Our target is a bacterial NAD(P)-dependent dehydrogenase of the short-chain alcohol dehydrogenase family.

Here is the target sequence: MTKPFTGQVALVTGASSGIGRATAQAFAKGGAKVVVAARRPEQCEETVDLIRSAGGEAIFCKTDVAKPAEVKTMIETTIAGFGALNFLFNNAGVEGTTFTPIEDYAEDDWAQVIAINLTGVFLCTKYAMPHLVRTKGAIVNMASIAGLSGGRMGAAYYASKHGVVGLTKSTAIEYADKGVRVNAVAPAVIKTPMIERADLVGNDEIEQKMLSLHPLGRFGVPEEVANAVTWLCSEQASFVTGHTLPVDGGFLVP

And here is the starting minibinder: MTREELIDDILMIIGFFISSVDNIQSKSAKKFISLVKKSTLDDMNNEQLKKLLKRLKKAYEEYKKE

A model of the two together, with the target as the first chain:
Amino acid sequence: MTKPFTGQVALVTGASSGIGRATAQAFAKGGAKVVVAARRPEQCEETVDLIRSAGGEAIFCKTDVAKPAEVKTMIETTIAGFGALNFLFNNAGVEGTTFTPIEDYAEDDWAQVIAINLTGVFLCTKYAMPHLVRTKGAIVNMASIAGLSGGRMGAAYYASKHGVVGLTKSTAIEYADKGVRVNAVAPAVIKTPMIERADLVGNDEIEQKMLSLHPLGRFGVPEEVANAVTWLCSEQASFVTGHTLPVDGGFLVP
Amino acid sequence: MTREELIDDILMIIGFFISSVDNIQSKSAKKFISLVKKSTLDDMNNEQLKKLLKRLKKAYEEYKKE
């Protein structure tokens, strides 16, 4: 089997569980050395252990992406530990307050969502970019179907994810002549490994209604988003930049 | 709100929950799951749907604070 990332270094934020964990594992399976970054040490250490048990290399860095000093330290730790940075997956994010009319949306809730989902992507990109230029690397940002459409789930989430799509386009154009590609993924409903479909939903009517929102007739799994992310970072995507790729089972098409 | 909008909102908050939950043993997560399991949307009128949406929202917000 050919390992596409041998000798390369990937940094994944929000890598303590879910899509972030699956993507960290996919990079490592591809031969990359992986920096796992998140706020919660115990769950991040679990991700490191999973990678190491499979024969890969990983280190953990405790990081709140909303804090510039912690982001700077995360990048410095990456370079000190593995010597380079080839790939950045900006995955850390929160949903914020849901189903709250705009006139009732608390300003502190708004600020927190923006700080993590949008400013955090900016900060990680800012401090990673000089190193990505040296390696002619790639960035993938975690958007959402909420970054490409509207809805009632919460204004800050939609605004932050649309902002990520904008930042993706801006940085892709700015760094194309330096050989750095910048893209995003926009997932719909992705069922995490911790949730067993039957146990957590446990309601055939609701499940069928949710499945029907996806033309493929099922939820995605974290590995399917990870496959899109690692493909976007790979040489097979060498002509793809500035794009937000839906990984949504067709959710946005109708 | 129309019935269709209420059902759509209920399905979307469930989608957020199943995509983001990382601790199904928490009290708030168990409450959310119980509400979903006990519901039959096709048998509910709009007032019942509004009440369900409020309860799901409350449980999800509590979960996110844990």

Every structure you will meet, like every gain, loss or tie in binding, is computed rather than measured.

We begin with the binder mutant I13Y+I24M+T40H. In helix 1, I13 rests on the target's F99 and M153. In the binder's loops, I24 lies against target M194 and L200, and T40 grazes target E205. Predicted affinity falls, so the starting design remains the running best. Y13 hydrogen-bonds to target T98 but leaves M153, while M24 trades target L200 for I195. Perhaps the new bond cannot repay the disturbed hydrophobic packing, though we cannot single out one edit.

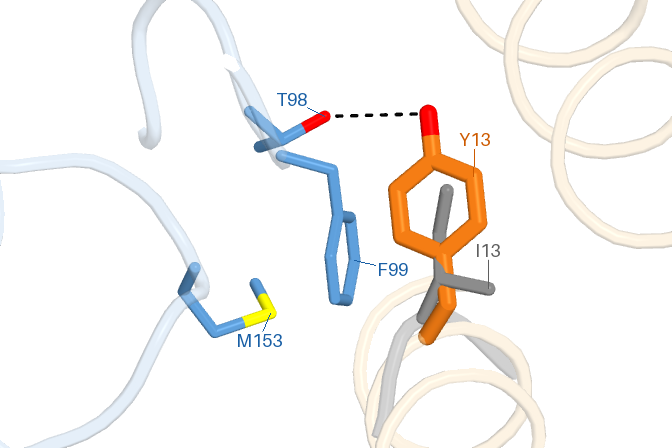
I13Y beside target T98, F99 and M153, with the old side chain gray, the new one orange and target residues blue. Dashes in these pictures mark polar contacts in a single prediction; only those that persist from model to model count as bonds in the text.

Next comes D9A+I14L+Y60L. In helix 1, D9 forms a salt bridge with target R152 and touches F99, while I14 meets target I206 and M210. Y60, in helix 3, leans on target T98. Predicted binding is reduced. The mutant has no reliable placement on the target, so blaming the loss of the salt bridge is only a guess.

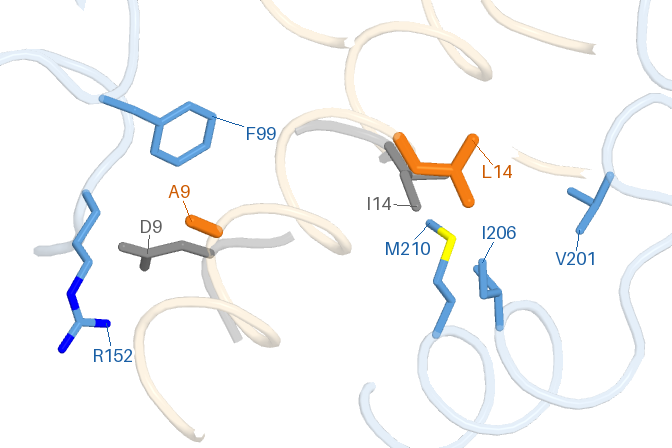
I14L and D9A, with target F99, R152, I206 and M210.

Now take M1L+F16H+T40S. The binder's loop residues M1 and T40 only brush target R152 and E205, respectively, whereas F16 in helix 1 sits among target E95, T98, M153 and Y157. Predicted binding is essentially unchanged, and we keep the starting design. L1 settles against target R152, and H16 gives up target T98 but hydrogen-bonds to E95. The site seems to accept a smaller, polar ring.

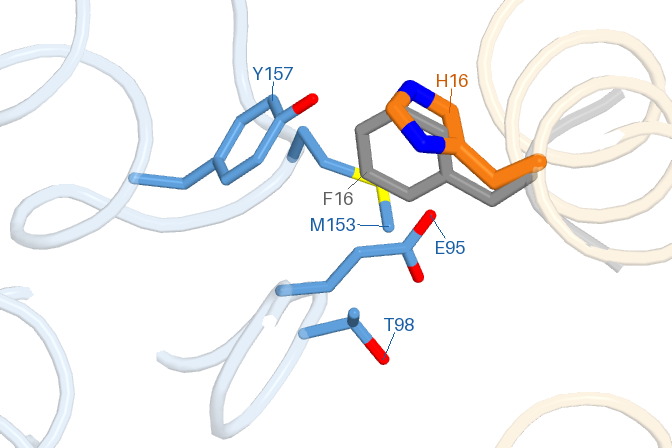
F16H among target E95, T98, M153 and Y157.

What about S19F+L41Y+K57L? S19 in helix 1 hydrogen-bonds to the backbone of target I190, loop residue L41 nestles among target E205, I206 and K209, and K57 in helix 3 bonds to target F99 and T100. Predicted affinity falls sharply, and no trustworthy complex emerges. Removing polar side chains or crowding position 41 could each be responsible.

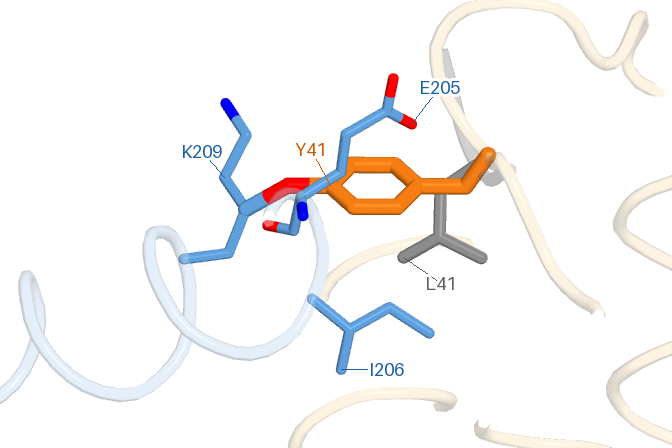
L41Y beside target E205, I206 and K209.

S19R+K57S+E61S revisits S19 and K57, with their bonds to target I190, F99 and T100, and adds helix 3's E61, which bonds to target T98. Predicted affinity holds about level, so nothing is carried forward. R19 makes a salt bridge with target E95 and a hydrogen bond to Y157. S61 has no lasting contact, but S57 takes over the bonding to target T98, so gains and losses may cancel.

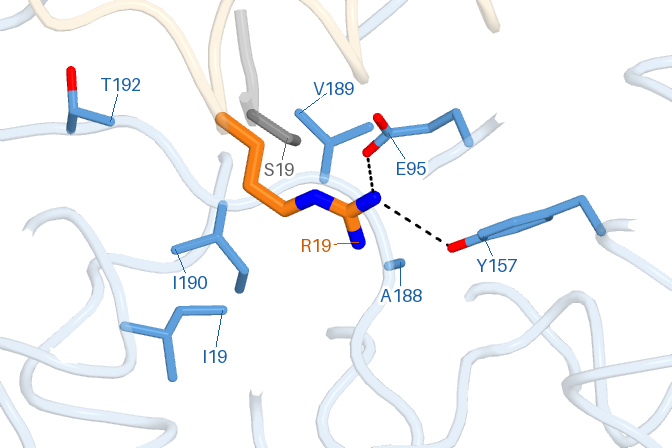
S19R with target E95, Y157 and A188 through I190.

Consider G15Y+V36Y+L41H. G15 in helix 1 lies just within reach of target V189 and M210, V36 in helix 2 touches target I206, and L41 again sits among target E205, I206 and K209. These edits are predicted to destabilize the complex severely, leaving its arrangement uncertain. Plausibly there is too little room for the new rings, but we have no dependable contacts to check.

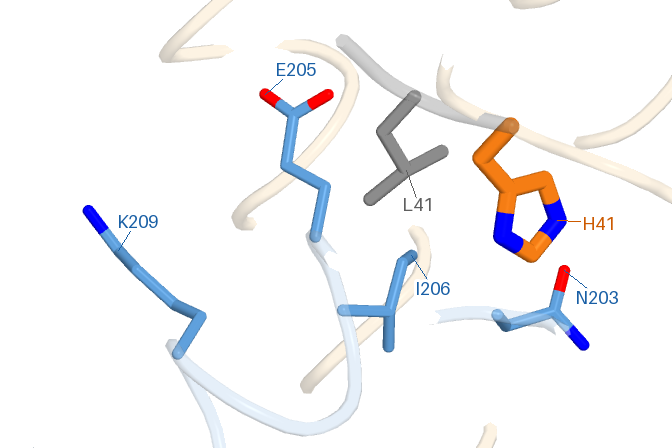
L41H near target N203, E205, I206 and K209.

Here is a single edit, K64Q, near the end of helix 3, where the lysine hydrogen-bonds to the backbone of target G96. It is predicted to boost binding, and this mutant becomes the running best. Q64 keeps that bond, while binder Y60 gains one to target E95 and binder E61 loses one to the target's T98 backbone. A neutral amide apparently suffices here, although these contacts do not clearly explain the gain.

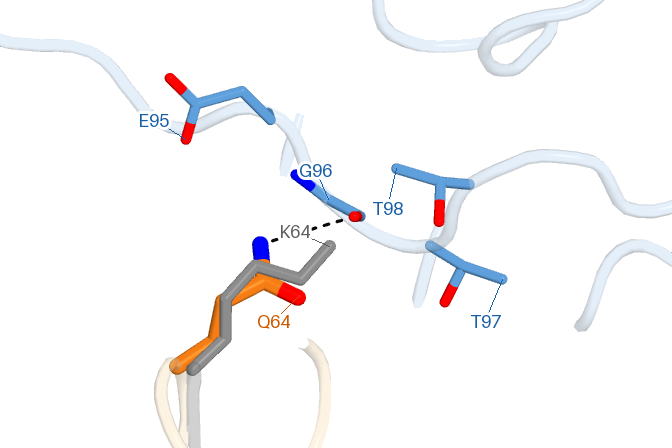
K64Q alongside target E95, G96, T97 and T98.

On that background we try E5N+I7V+F17M, all in helix 1. E5 forms a salt bridge with target R152, I7 skims target K209, and F17 rests on target I195. Predicted binding hardly moves, and the running best stands. N5 keeps a backbone hydrogen bond to target R152 without the charge pairing, V7 stays marginal, and M17 finds no stable partner. Neither that salt bridge nor that aromatic ring looks essential.

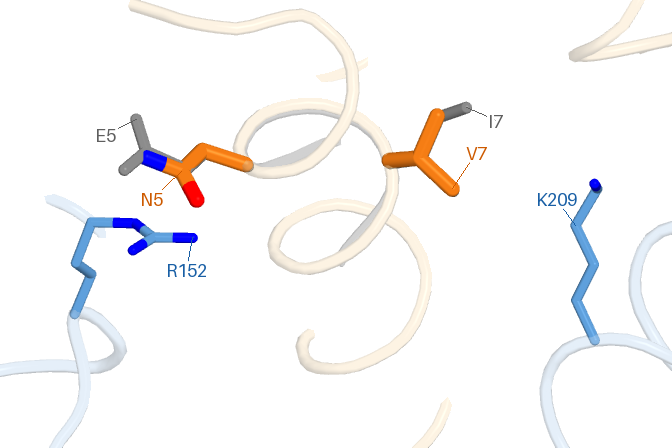
E5N and I7V, with target R152 and K209.

V21F+T40R+D42Y takes us to the binder's loops. V21 touches target I195, T40 brushes target E205, and D42 forms a salt bridge with target K209 while sitting near the like-charged E205. Here predicted affinity falls. F21 spreads over target M194, I195 and A198, but Y42 cannot make the salt bridge, and binder L41 also loses target K209. Letting go of that lysine may cost more than the added packing returns.

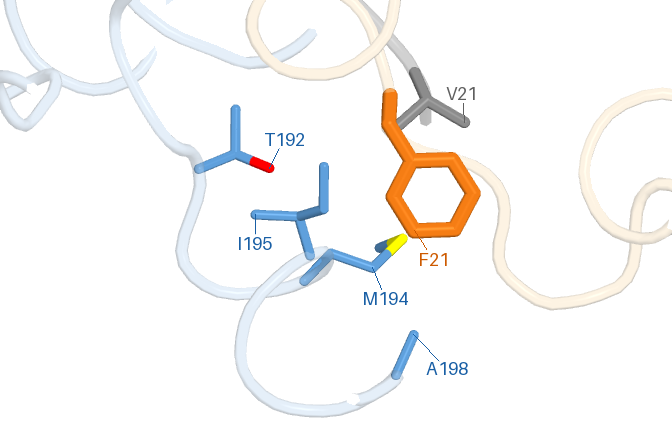
V21F with target T192, M194, I195 and A198.

Back in helix 1, we have D9L+F16Q+I18K. D9 pairs with target R152, F16 lies against target E95, T98, M153 and Y157, and I18 sits among target V189, I195, L200 and F219. Predicted binding is greatly reduced, with no convincing bound structure. Placing a charged lysine among nonpolar neighbors is a likely cost, though the mutant also sheds a salt bridge and a ring.

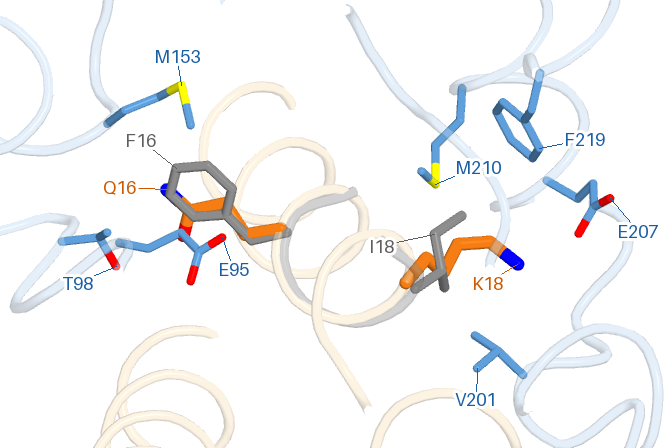
I18K and F16Q, with target E95, T98, M153, M210 and F219.

S19N+K37R+E61D puts one edit in each helix. S19 bonds to the backbone of target I190, K37 hovers by the target's A198, D199, L200 and N203, and E61 now only grazes target T97. Predicted affinity rises, and all three edits join K64Q in the running best. N19 hydrogen-bonds to the backbones of target A188 and I190, R37 to those of target A198 and D199, and D61 to both backbone and side chain of target T98. We cannot divide the credit, but each new side chain seems better shaped to reach the target's main chain.

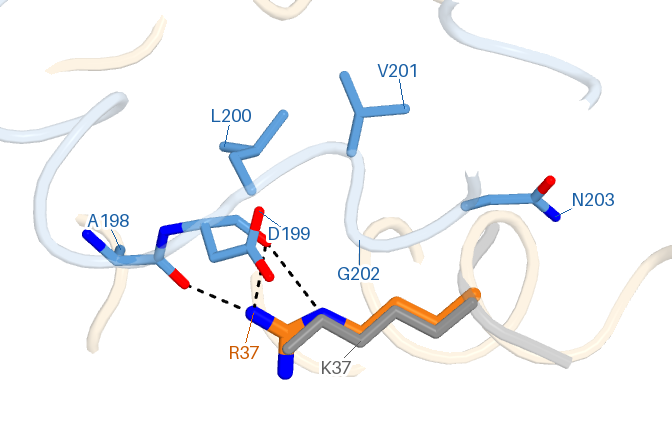
K37R beside the target stretch from A198 to N203.

Now we take K57L by itself. This helix 3 lysine lies along target T98 and F99 and hydrogen-bonds to the target's T98 backbone and to T100. The edit is predicted to diminish binding drastically. L57 still touches target T98 and F99 but makes neither bond, and binder I13, L53 and Y60 each give up some packing. Recall that serine, which could still hydrogen-bond here, was tolerated alongside other edits. A polar group probably matters more than the positive charge.

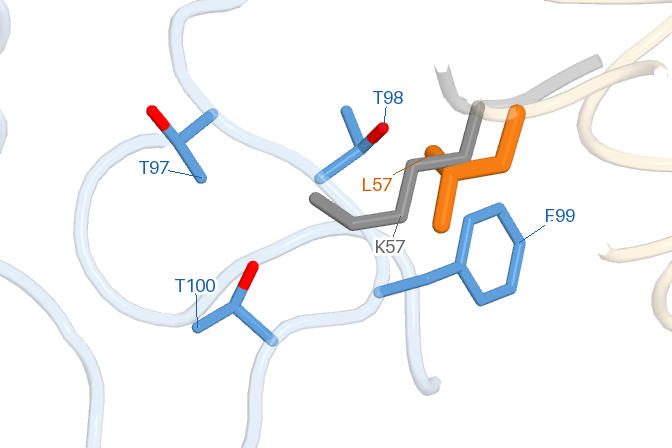
K57L next to target T97, T98, F99 and T100.

Another lone edit is S20R in helix 1, where the serine makes only glancing contact with target E95. Predicted binding is reduced. R20 gains a salt bridge to target E95 and a bond to the backbone of G93, yet binder M12 and I13 both lose target M153. Accommodating the long arginine may shift the helix away from more valuable hydrophobic packing.

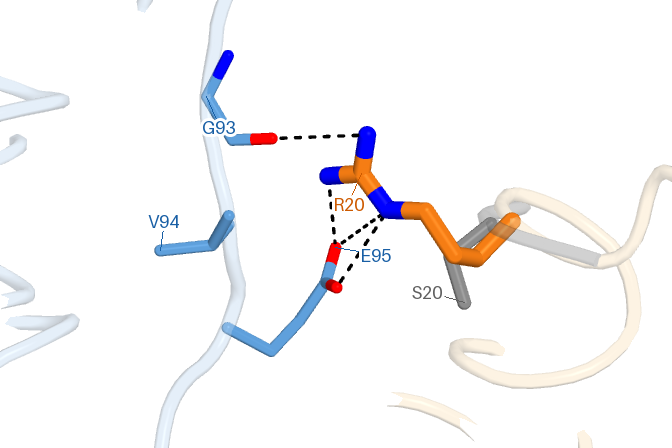
S20R with target G93, V94 and E95.

We turn to N19I+V36W+S39Q. N19 bonds to the backbones of target A188 and I190, V36 rests on target V201 and I206, and loop residue S39 bonds through its backbone to target N203. Predicted affinity falls steeply. W36 and Q39 keep their predecessors' partners, but I19 offers only packing, binder I18 leaves target V189 and L200, and R37 loses its bond to target A198. I suspect the missing hydrogen bonds, perhaps compounded by the tryptophan's bulk.

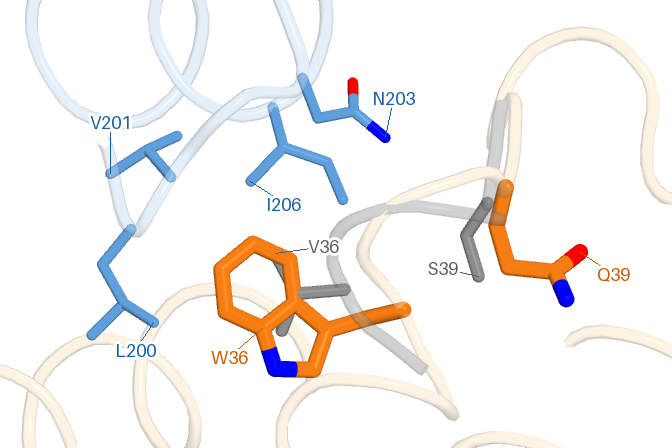
V36W and S39Q, with target L200, V201, N203 and I206.

How about M12D+F16H+Y60F? In helix 1, M12 touches target M153, and F16 meets target E95, M153 and Y157. In helix 3, Y60 hydrogen-bonds to target E95 and leans on T98. The combination is predicted to stabilize the complex and becomes the running best. D12 lies against target F99, H16 bonds to target E95, and F60 keeps its packing without the hydroxyl. Histidine may be taking over the tyrosine's job at target E95. Still, F16H appeared earlier in a neutral mutant, so we cannot credit it alone.

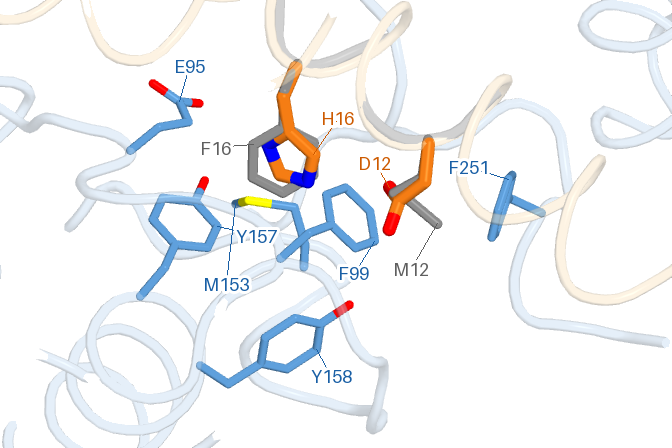
F16H and M12D among target E95, F99, M153 and Y157.

From there we try I18H+R37S+F60Y. I18 in helix 1 contacts target V189 and K191, R37 bonds to the backbones of target A198 and D199, and F60 rests on target E95 and T98. Predicted binding is much reduced. H18 sits among target V189, I195 and M210, S37 loses both bonds, and Y60 regains its bond to target E95. Since earlier designs accommodated tyrosine, the likelier costs are the missing arginine and a polar ring in greasy surroundings.

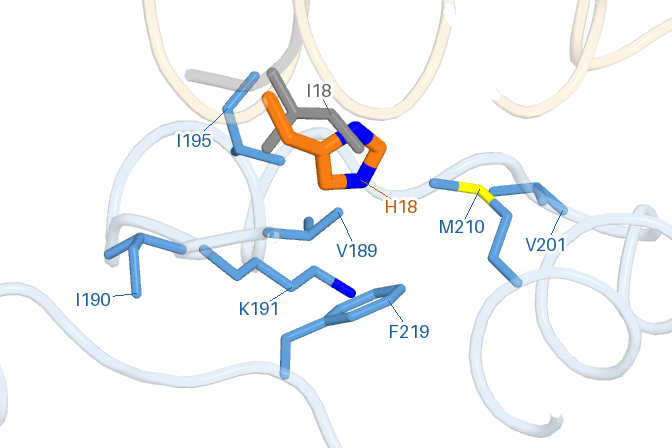
I18H with target V189, K191, I195 and M210.

Then there is V36L+R37L+L41N. In helix 2, V36 touches target V201 and I206, and R37 holds the target backbone at A198 and D199. Loop residue L41 fits against target E205, I206 and K209. This mutant is predicted to diminish binding heavily, and its position on the target is unresolved. Leucine cannot make arginine's side-chain bonds, and asparagine is a poor hydrophobic substitute, so either could contribute.

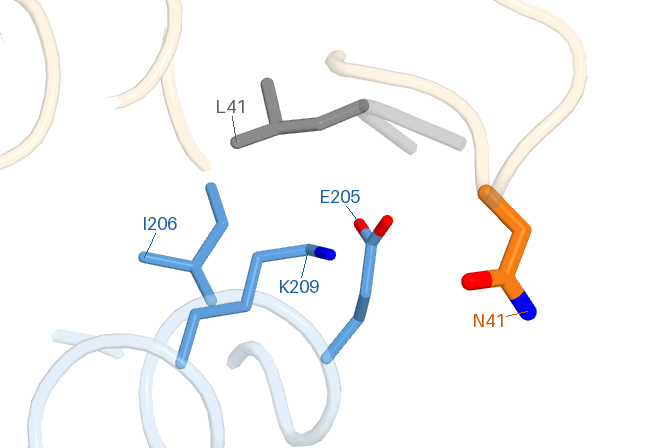
L41N, laid onto the earlier design's pose, beside target E205, I206 and K209.

The overall best design is therefore M12D+F16H+S19N+K37R+Y60F+E61D+K64Q, with predicted binding greatly improved over the start.

Here is its sequence: MTREELIDDILDIIGHFINSVDNIQSKSAKKFISLVRKSTLDDMNNEQLKKLLKRLKKAFDEYQKE

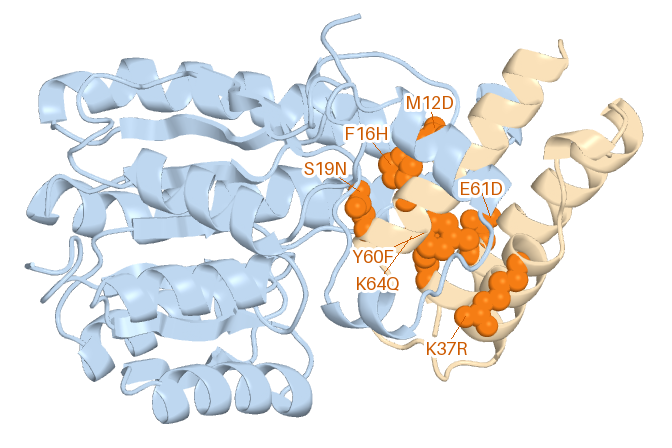
The whole final complex, with the target pale blue, the binder pale orange and side chains that differ from the start as orange spheres.

So what does this target want from a binder? The predictions favor polar side chains that reach its backbone: asparagine at binder position 19 for target A188 and I190, arginine at 37 for target A198 and D199, aspartate at 61 for target T98, and glutamine at 64 for target G96. They also favor a hydrogen-bonding residue at 57, where lysine engages target T98 and T100. Of these positions, only 57 and 64 were tested alone, so the others are less certain.

Around those bonds, the favored design keeps aliphatic side chains at binder positions 13, 14, 18, 36 and 41, facing target F99, V189, V201, I206 and M210. It sets histidine at 16 and phenylalanine at 60 against target E95, places aspartate at 12 beside target F99, and retains aspartates at 9 and 42 to pair with target R152 and K209.

The predictions argue most directly against leucine at 57 and arginine at 20. More tentatively, they discourage polar or charged residues at 18, nonpolar ones at 19, large rings at 15 or 36, and replacing binder R37 or L41. An extra contact is no guarantee of higher predicted affinity, especially when it comes at the expense of packing or hydrogen bonds already in place.